# Side-chain substitutions in a minibinder against an IS110 family transposase

The target was an IS110 family transposase from Corynebacterium, possibly a single domain of it: MAYDFVIGMDVGKYFHHACVLDPQGRQVLSKRINQHEGSLRKIFGKFLTSDAEVLVVVDQPNNIGRLTVTVAQAIGADVRYLPGL

The starting design was a helical minibinder of 93 residues: SREVRRIIERLREKLQRMVEEFLRAYPEVGEELAREARILSLQFRMWALVLLLKAEKGKATPEEVEGSLEEMLEWIREAMREAVEKARRARRQ

Computed backbone of the complex, before any changes:
Amino acid sequence: MAYDFVIGMDVGKYFHHACVLDPQGRQVLSKRINQHEGSLRKIFGKFLTSDAEVLVVVDQPNNIGRLTVTVAQAIGADVRYLPGL
Amino acid sequence: SREVRRIIERLREKLQRMVEEFLRAYPEVGEELAREARILSLQFRMWALVLLLKAEKGKATPEEVEGSLEEMLEWIREAMREAVEKARRARRQ
Repeated sequence: MAYDFVIGMDVGKYFHHACVLDPQGRQVLSKRINQHEGSLRKIFGKFLTSDAEVLVVVDQPNNIGRLTVTVAQAIGADVRYLPGL
Repeated sequence: SREVRRIIERLREKLQRMVEEFLRAYPEVGEELAREARILSLQFRMWALVLLLKAEKGKATPEEVEGSLEEMLEWIREAMREAVEKARRARRQ
């Protein structure tokens, strides 16, 4: 499935860095956001419109990343973990 | 898909070398550069994942994956140069 946006999350204890890519891989947003459900819902909601396909990618699947994954799943985004590649 | 994974691994190593060269060349703004490199590395890994998923579905060839990532590496190089200039301006103020 092709994605309209890819939201990458460099997760941290107190805040995250969100990077959003368009379908061509170009950065459309790069922003620090707080480790807070409301802030996460706000940023994800900017891109998860009624017909948009959104992938959320989290760089750490540990406890620090759990809120991000939970919120992304709750709003209907696909979620993947960044492999070490 | 195995060929695509090898392409991604090779280009990720190229990115790592580029970052190391920048950090070595501009130690006076190393903290700022390391922070920017972390963001740009995230972008590279995100896009590589997207291209890998496309290739697994037959929607991208190895050549298309390689070309797209090489283009992104050149864009990242320019972004690193801009980060150096921005950090130097900030330290002069």

The site was a set of target strands and their neighbouring loops, met mainly by the binder's second helix. Binder Met46 lay in the middle, against target Val6, Ile7, Gly8, Cys19 and Leu21. Binder Trp47 covered target Leu21 and the loop from Pro23 to Gly25, while binder Leu49 rested on target Val57 and Leu82. Earlier in the helix, Arg38 formed a salt bridge with target Asp10.

All structures and outcomes described here were computed from predicted complexes, and none was measured. Each mutant was compared with the baseline, the best design up to that point.

## Leucine 49 to alanine

Changing leucine 49 to alanine, in helix 2, greatly reduced predicted binding. The leucine had lain against target Val57 and Leu82, and the mutant could not be placed on the target with confidence. A lone methyl group probably fell short of this hydrophobic patch.

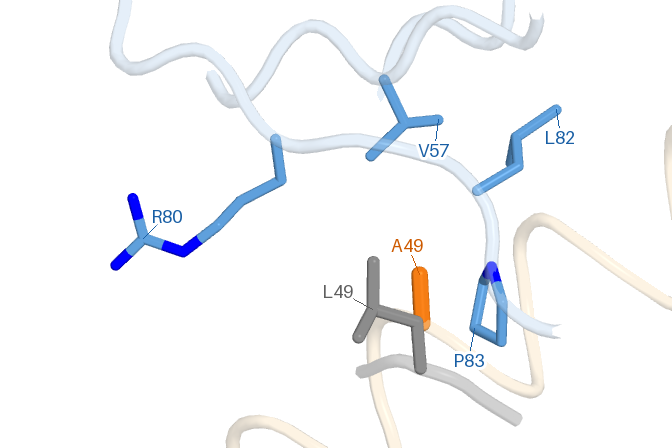
Leucine 49 to alanine, with the old side chain in gray, the new one in orange, and target Val57, Arg80, Leu82 and Pro83 in blue. Only one of the repeated predictions is pictured each time, with dashes for its possible hydrogen bonds; the discussion ignores those that don't recur across predictions.

## Leucine 49 to glutamine

The substitution of leucine 49 to glutamine also ranked far lower than the starting design, and again no reliable complex emerged. Glutamine has the reach that alanine lacks but ends in a polar amide, which suggests that target Val57 and Leu82 needed a nonpolar surface as well as bulk.

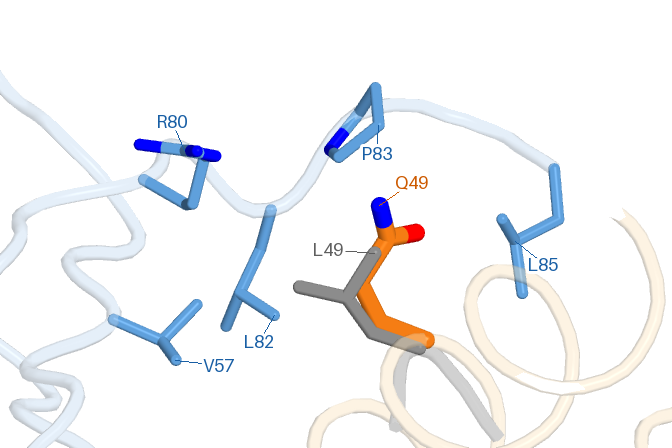
Leucine 49 to glutamine, beside target Val57, Arg80, Leu82, Pro83 and Leu85.

## Isoleucine 39 to threonine

With isoleucine 39 changed to threonine, the design was predicted to bind much worse. This helix 2 residue had leaned on target His17, whereas the mutant's position on the target was uncertain. Threonine keeps the branched shape but is smaller and carries a hydroxyl, so it may have covered the histidine ring poorly.

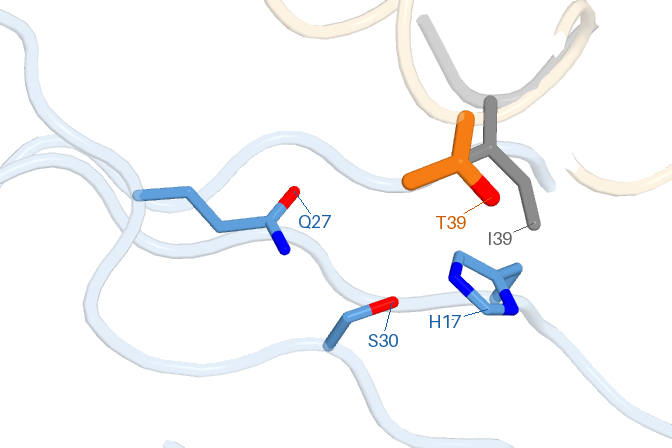
Isoleucine 39 to threonine, with target His17, Gln27 and Ser30.

## Tryptophan 75 to arginine

In helix 3, changing tryptophan 75 to arginine improved predicted binding, and this mutant became the baseline. The tryptophan had made no consistent contact, while the arginine hydrogen-bonded to the backbone of target Gly25. A long, flexible donor suits the exposed carbonyls of a loop. That bond may have outweighed two apparent costs: the arginine lay near the positive charge of target Arg26, and binder Gln43 lost its hydrogen bond to target Gln27.

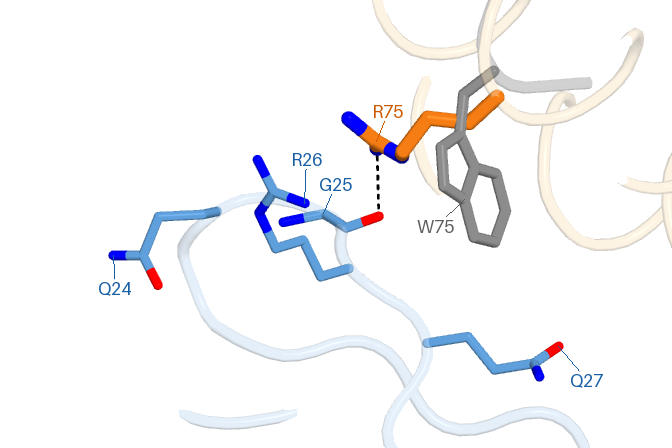
Tryptophan 75 to arginine, beside the target loop from Gln24 to Gln27.

## Leucine 53 to methionine

Predicted binding was essentially unchanged when leucine 53 went to methionine, so the substitution was not kept. The leucine, late in helix 2, had only grazed target Arg80. Methionine also brushed target Tyr3 and Leu55, but such glancing contacts probably buried too little surface to matter.

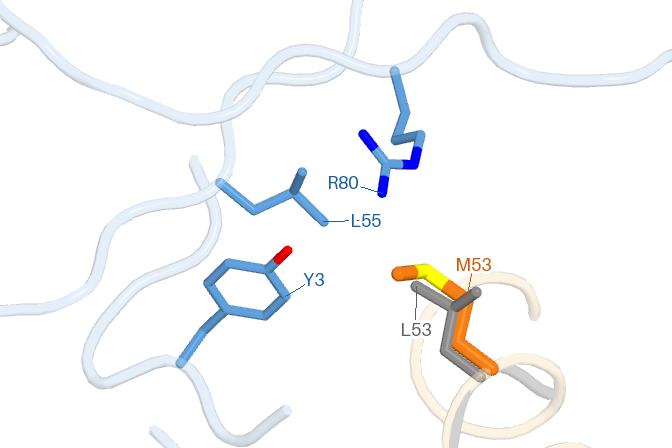
Leucine 53 to methionine, with target Tyr3, Leu55 and Arg80.

## Lysine 57 to histidine

Changing lysine 57 to histidine left the ranking about level, and the baseline stood. Histidine gave this helix 2 position a contact with target Met1, where lysine had held none steadily. Meanwhile binder Arg75 lost both its bond to target Gly25 and its closeness to target Arg26, so gains and losses may have cancelled.

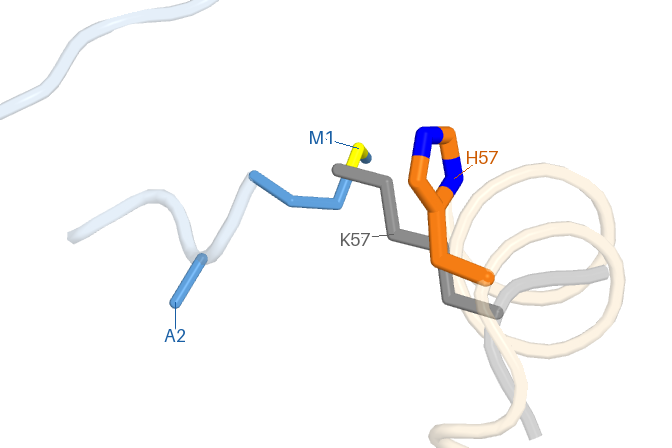
Lysine 57 to histidine, near target Met1 and Ala2.

## Valine 50 to phenylalanine

The mutant taking valine 50 to phenylalanine ranked lower. Valine had sat against target Val6 from the binding face of helix 2, and phenylalanine kept that contact while adding target Tyr3. The ring may have been too bulky for a spot where helix and strand came close, even though it touched more of the target.

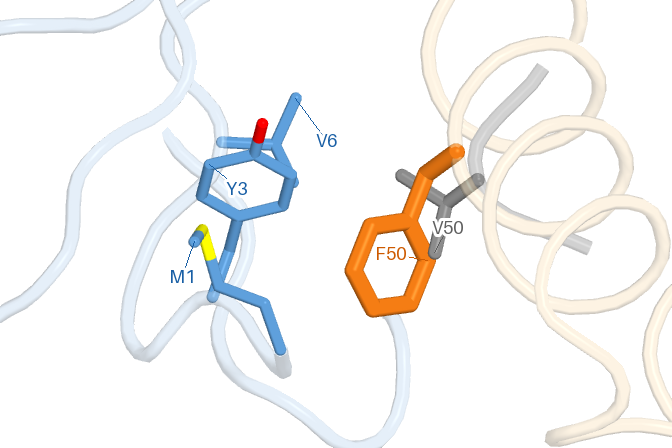
Valine 50 to phenylalanine, with target Met1, Tyr3 and Val6.

## Glutamate 63 to alanine

Changing glutamate 63 to alanine made no appreciable difference to predicted binding and was not carried forward. Neither side chain at this helix 3 position engaged the target consistently, which probably explains why the charge was dispensable.

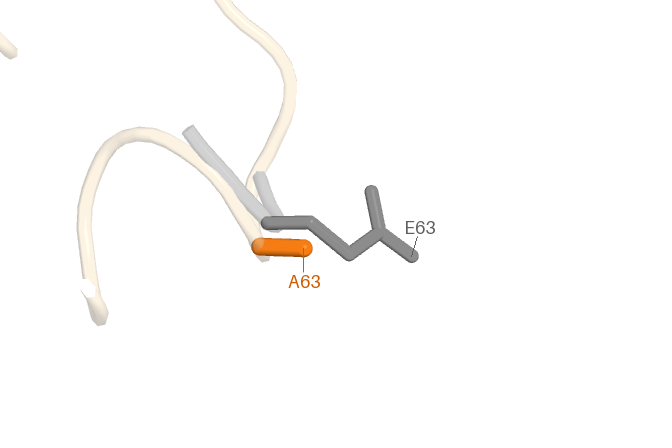
Glutamate 63 to alanine, with no target residue near enough to be drawn.

## Arginine 12 to lysine

With arginine 12 changed to lysine, in helix 1, the design ranked about the same, and arginine stayed. In the baseline it only skimmed target Leu85, and lysine did the same to target Gly84. Exchanging one long, positive side chain for another seemed to matter little at this edge of the site.

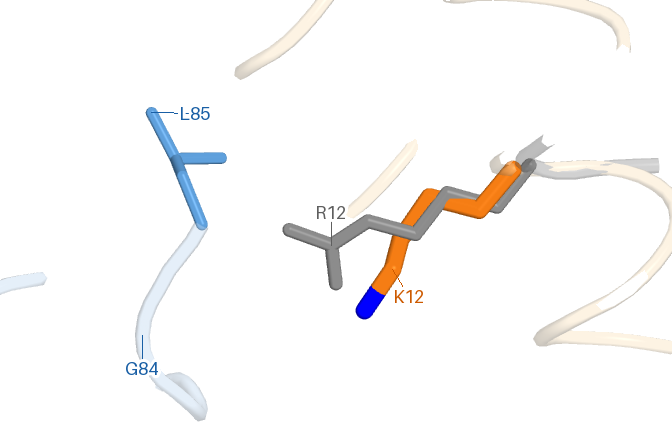
Arginine 12 to lysine, near target Gly84 and Leu85.

## Leucine 49 to tyrosine

Changing leucine 49 to tyrosine gave a design predicted to bind better, and Tyr49 joined Arg75 in the baseline. Tyrosine kept the contacts with target Val57 and Leu82 and extended them to target Arg80 and Pro83. Binder Gln43 also regained its hydrogen bond to target Gln27. The ring probably supplied the nonpolar bulk that alanine and glutamine had lacked, along with a flat face suited to a proline ring and the long side chain of an arginine.

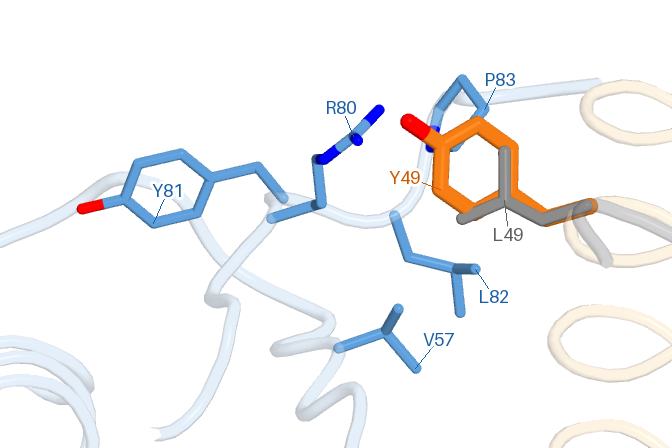
Leucine 49 to tyrosine, with target Val57 and the stretch from Arg80 to Pro83.

## Leucine 42 to isoleucine

Predicted binding fell sharply when leucine 42 was changed to isoleucine. Both residues lay against target Asp10, so the contacts did not explain the result. Isoleucine branches closer to the backbone, which might have kept helix 2 from settling against the target strand.

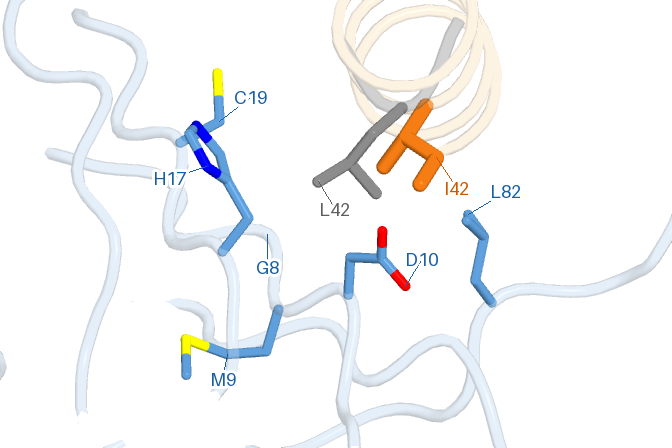
Leucine 42 to isoleucine, among target Gly8, Asp10, His17 and Cys19.

## Tryptophan 47 to serine

The substitution of tryptophan 47 to serine ranked far below the baseline. From the middle of helix 2, the indole had covered target Leu21, Gln24 and Gly25, whereas serine scarcely reached Leu21 and Gly25. Binder Gln43 also lost its contact with target Leu21 and its bond to target Gln27. A glycine leaves the backbone open to a broad ring, and losing that cover probably cost more than was saved by binder Arg75 no longer lying near target Arg26.

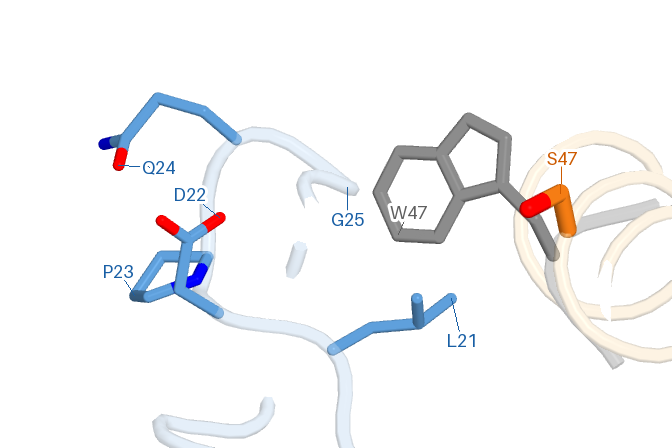
Tryptophan 47 to serine, beside target Leu21 through Gly25.

## Isoleucine 39 to glutamine, tryptophan 47 to tyrosine and leucine 53 to tyrosine

This mutant changed isoleucine 39 to glutamine, tryptophan 47 to tyrosine and leucine 53 to tyrosine, all in helix 2, and was predicted to bind far worse. Gln39 stayed against target His17 and added a hydrogen bond to it. Tyr47 kept target Gln24 and Gly25 and bonded to the Gln24 backbone, but lost Leu21. Tyr53 just reached target Arg80, where leucine had brushed both Leu55 and Arg80.

Elsewhere, binder Gln43 gained packing against target Gln27, and binder Arg75 gained a bond to the backbone of target Gln24. New hydrogen bonds largely replace bonds to water, so they may not have repaid the lost hydrophobic contact. No single substitution could be blamed.

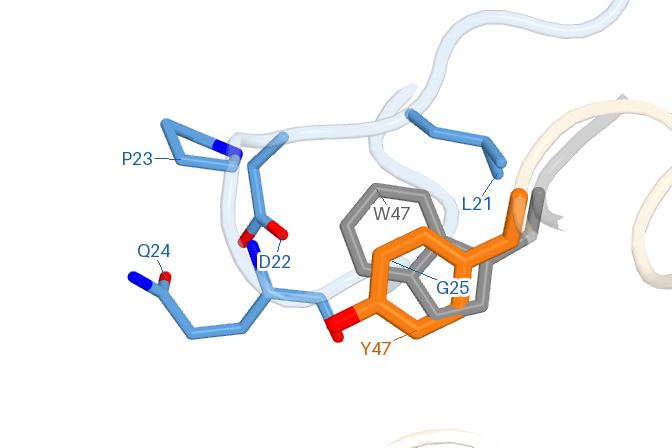
Tryptophan 47 to tyrosine, beside target Leu21 through Gly25.

## Isoleucine 39 to valine, serine 41 to tyrosine and isoleucine 76 to glutamine

Together, isoleucine 39 to valine, serine 41 to tyrosine and isoleucine 76 to glutamine ranked higher, and all three entered the baseline. Valine preserved the contact with target His17, and binder Leu42 gained one with target Gly8. Positions 41 in helix 2 and 76 in helix 3 had no lasting target contact before or after, so the source of the gain remained unclear. Valine is close to threonine in shape, and its acceptance here hinted that polarity had been threonine's problem, although the surrounding sequence differed.

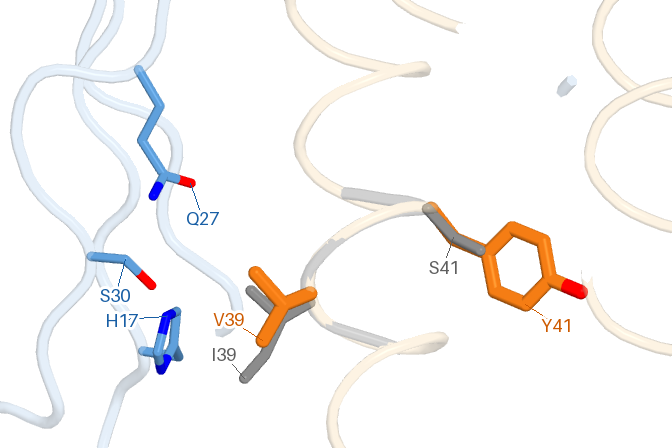
Isoleucine 39 to valine and serine 41 to tyrosine, with target His17, Gln27 and Ser30.

## Arginine 12 to methionine, leucine 42 to methionine and leucine 53 to phenylalanine

Changing arginine 12 to methionine, leucine 42 to methionine and leucine 53 to phenylalanine greatly reduced predicted binding. Position 12 lost its contact with target Leu85, and position 53 lost its light touch on target Arg80. Met42 spread over target Gly8, Asp10 and Cys19, where leucine had met Gly8. Given the isoleucine result, a strict shape requirement at position 42 was plausible, but this mutant did not isolate it.

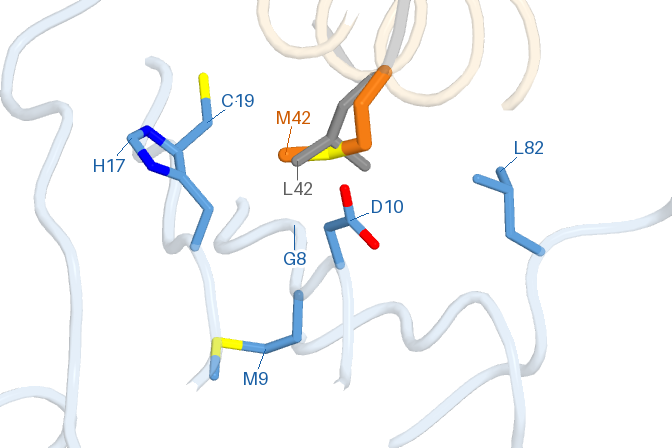
Leucine 42 to methionine, among target Gly8, Asp10, His17 and Cys19.

## Tyrosine 49 to tryptophan

With tyrosine 49 changed to tryptophan, the design ranked lower. Both rings met target Val57, Arg80, Leu82 and Pro83. However, binder Arg12 came away from target Leu85 and binder Leu42 from target Gly8, while binder Arg75 moved against target Arg26. The larger ring may have overfilled its patch and shifted the binder.

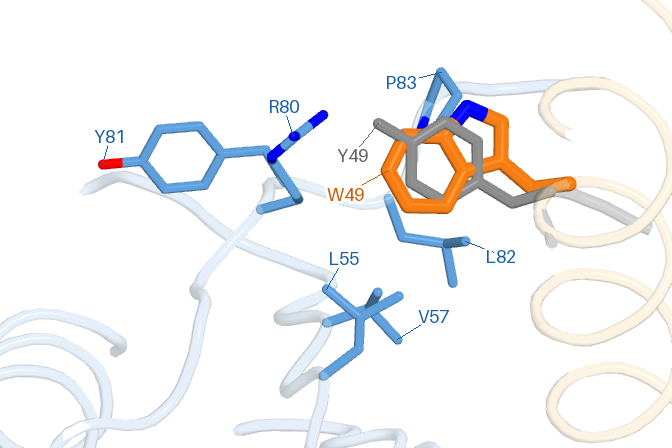
Tyrosine 49 to tryptophan, with target Leu55, Val57 and Arg80 through Pro83.

## Methionine 46 to phenylalanine

Predicted binding was reduced on changing methionine 46 to phenylalanine. Of the methionine's partners at the centre of the site, the ring kept only target Gly8, exchanging Val6, Ile7, Cys19 and Leu21 for Met9, Val57 and Leu82. Binder Leu42 switched from target Gly8 to His17, and binder Val39 and Arg12 lost their packing against the target. The rigid ring apparently could not follow the surface that flexible methionine had fitted.

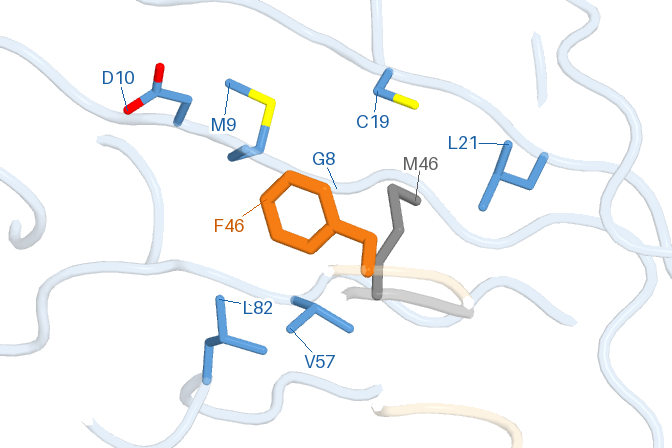
Methionine 46 to phenylalanine, with target Gly8, Met9, Cys19, Leu21, Val57 and Leu82.

## Glutamine 43 to alanine

The mutant taking glutamine 43 to alanine was predicted to bind worse. This helix 2 glutamine had rested on target Cys19 and hydrogen-bonded to target Gln27, while alanine only grazed Cys19, Leu21 and Gln27. Binder Leu42 also left target Gly8. Gains elsewhere, including a salt bridge from binder Arg45 to target Asp59 and contact between binder Trp47 and target Pro23, apparently did not compensate.

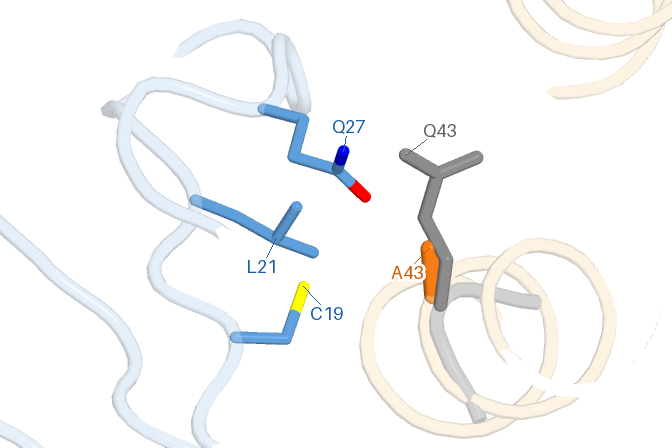
Glutamine 43 to alanine, with target Cys19, Leu21 and Gln27.

## The final design

The best design overall had this sequence: SREVRRIIERLREKLQRMVEEFLRAYPEVGEELAREARVLYLQFRMWAYVLLLKAEKGKATPEEVEGSLEEMLERQREAMREAVEKARRARRQ

It carried tryptophan 75 to arginine, leucine 49 to tyrosine, isoleucine 39 to valine, serine 41 to tyrosine and isoleucine 76 to glutamine. It ranked far higher than the starting design, and its interface was predicted with confidence.

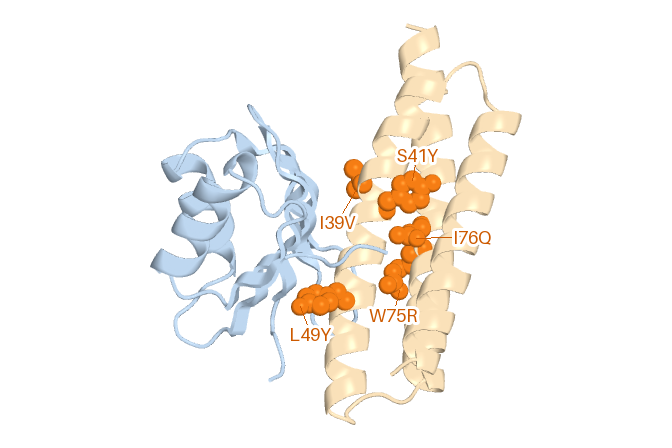
The final complex, with the target in pale blue, the binder in pale orange and the side chains that differ from the start as orange spheres.

## What this target wants from a binder

The predictions favored an interface carried by helix 2, with closely fitted nonpolar side chains over the target strands. That meant flexible Met46 at the centre, Leu42 over target Gly8, compact Val50 on target Val6, and valine or isoleucine at position 39 against target His17. Aromatic rings suited the flanks, with Trp47 covering target Leu21 and the adjoining loop, and Tyr49 spanning target Val57, Arg80, Leu82 and Pro83.

Around this core, the predictions favored polar side chains with reach: Gln43 to target Gln27, and Arg75 to the backbone of target Gly25. Binder Arg38 paired with target Asp10 and binder Arg45 lay against target Leu82 and Leu85, though neither was tested by substitution. The single substitutions at binder positions 12, 53, 57 and 63 made little difference.

The changes to avoid, by these predictions, were small side chains at 43, 47 or 49, polar replacements such as threonine at 39 or glutamine at 49, isoleucine at 42, and extra bulk in the form of phenylalanine at 46 or 50 or tryptophan at 49. Added contacts did not reliably improve predicted binding, and the fit of the central side chains appeared to matter more.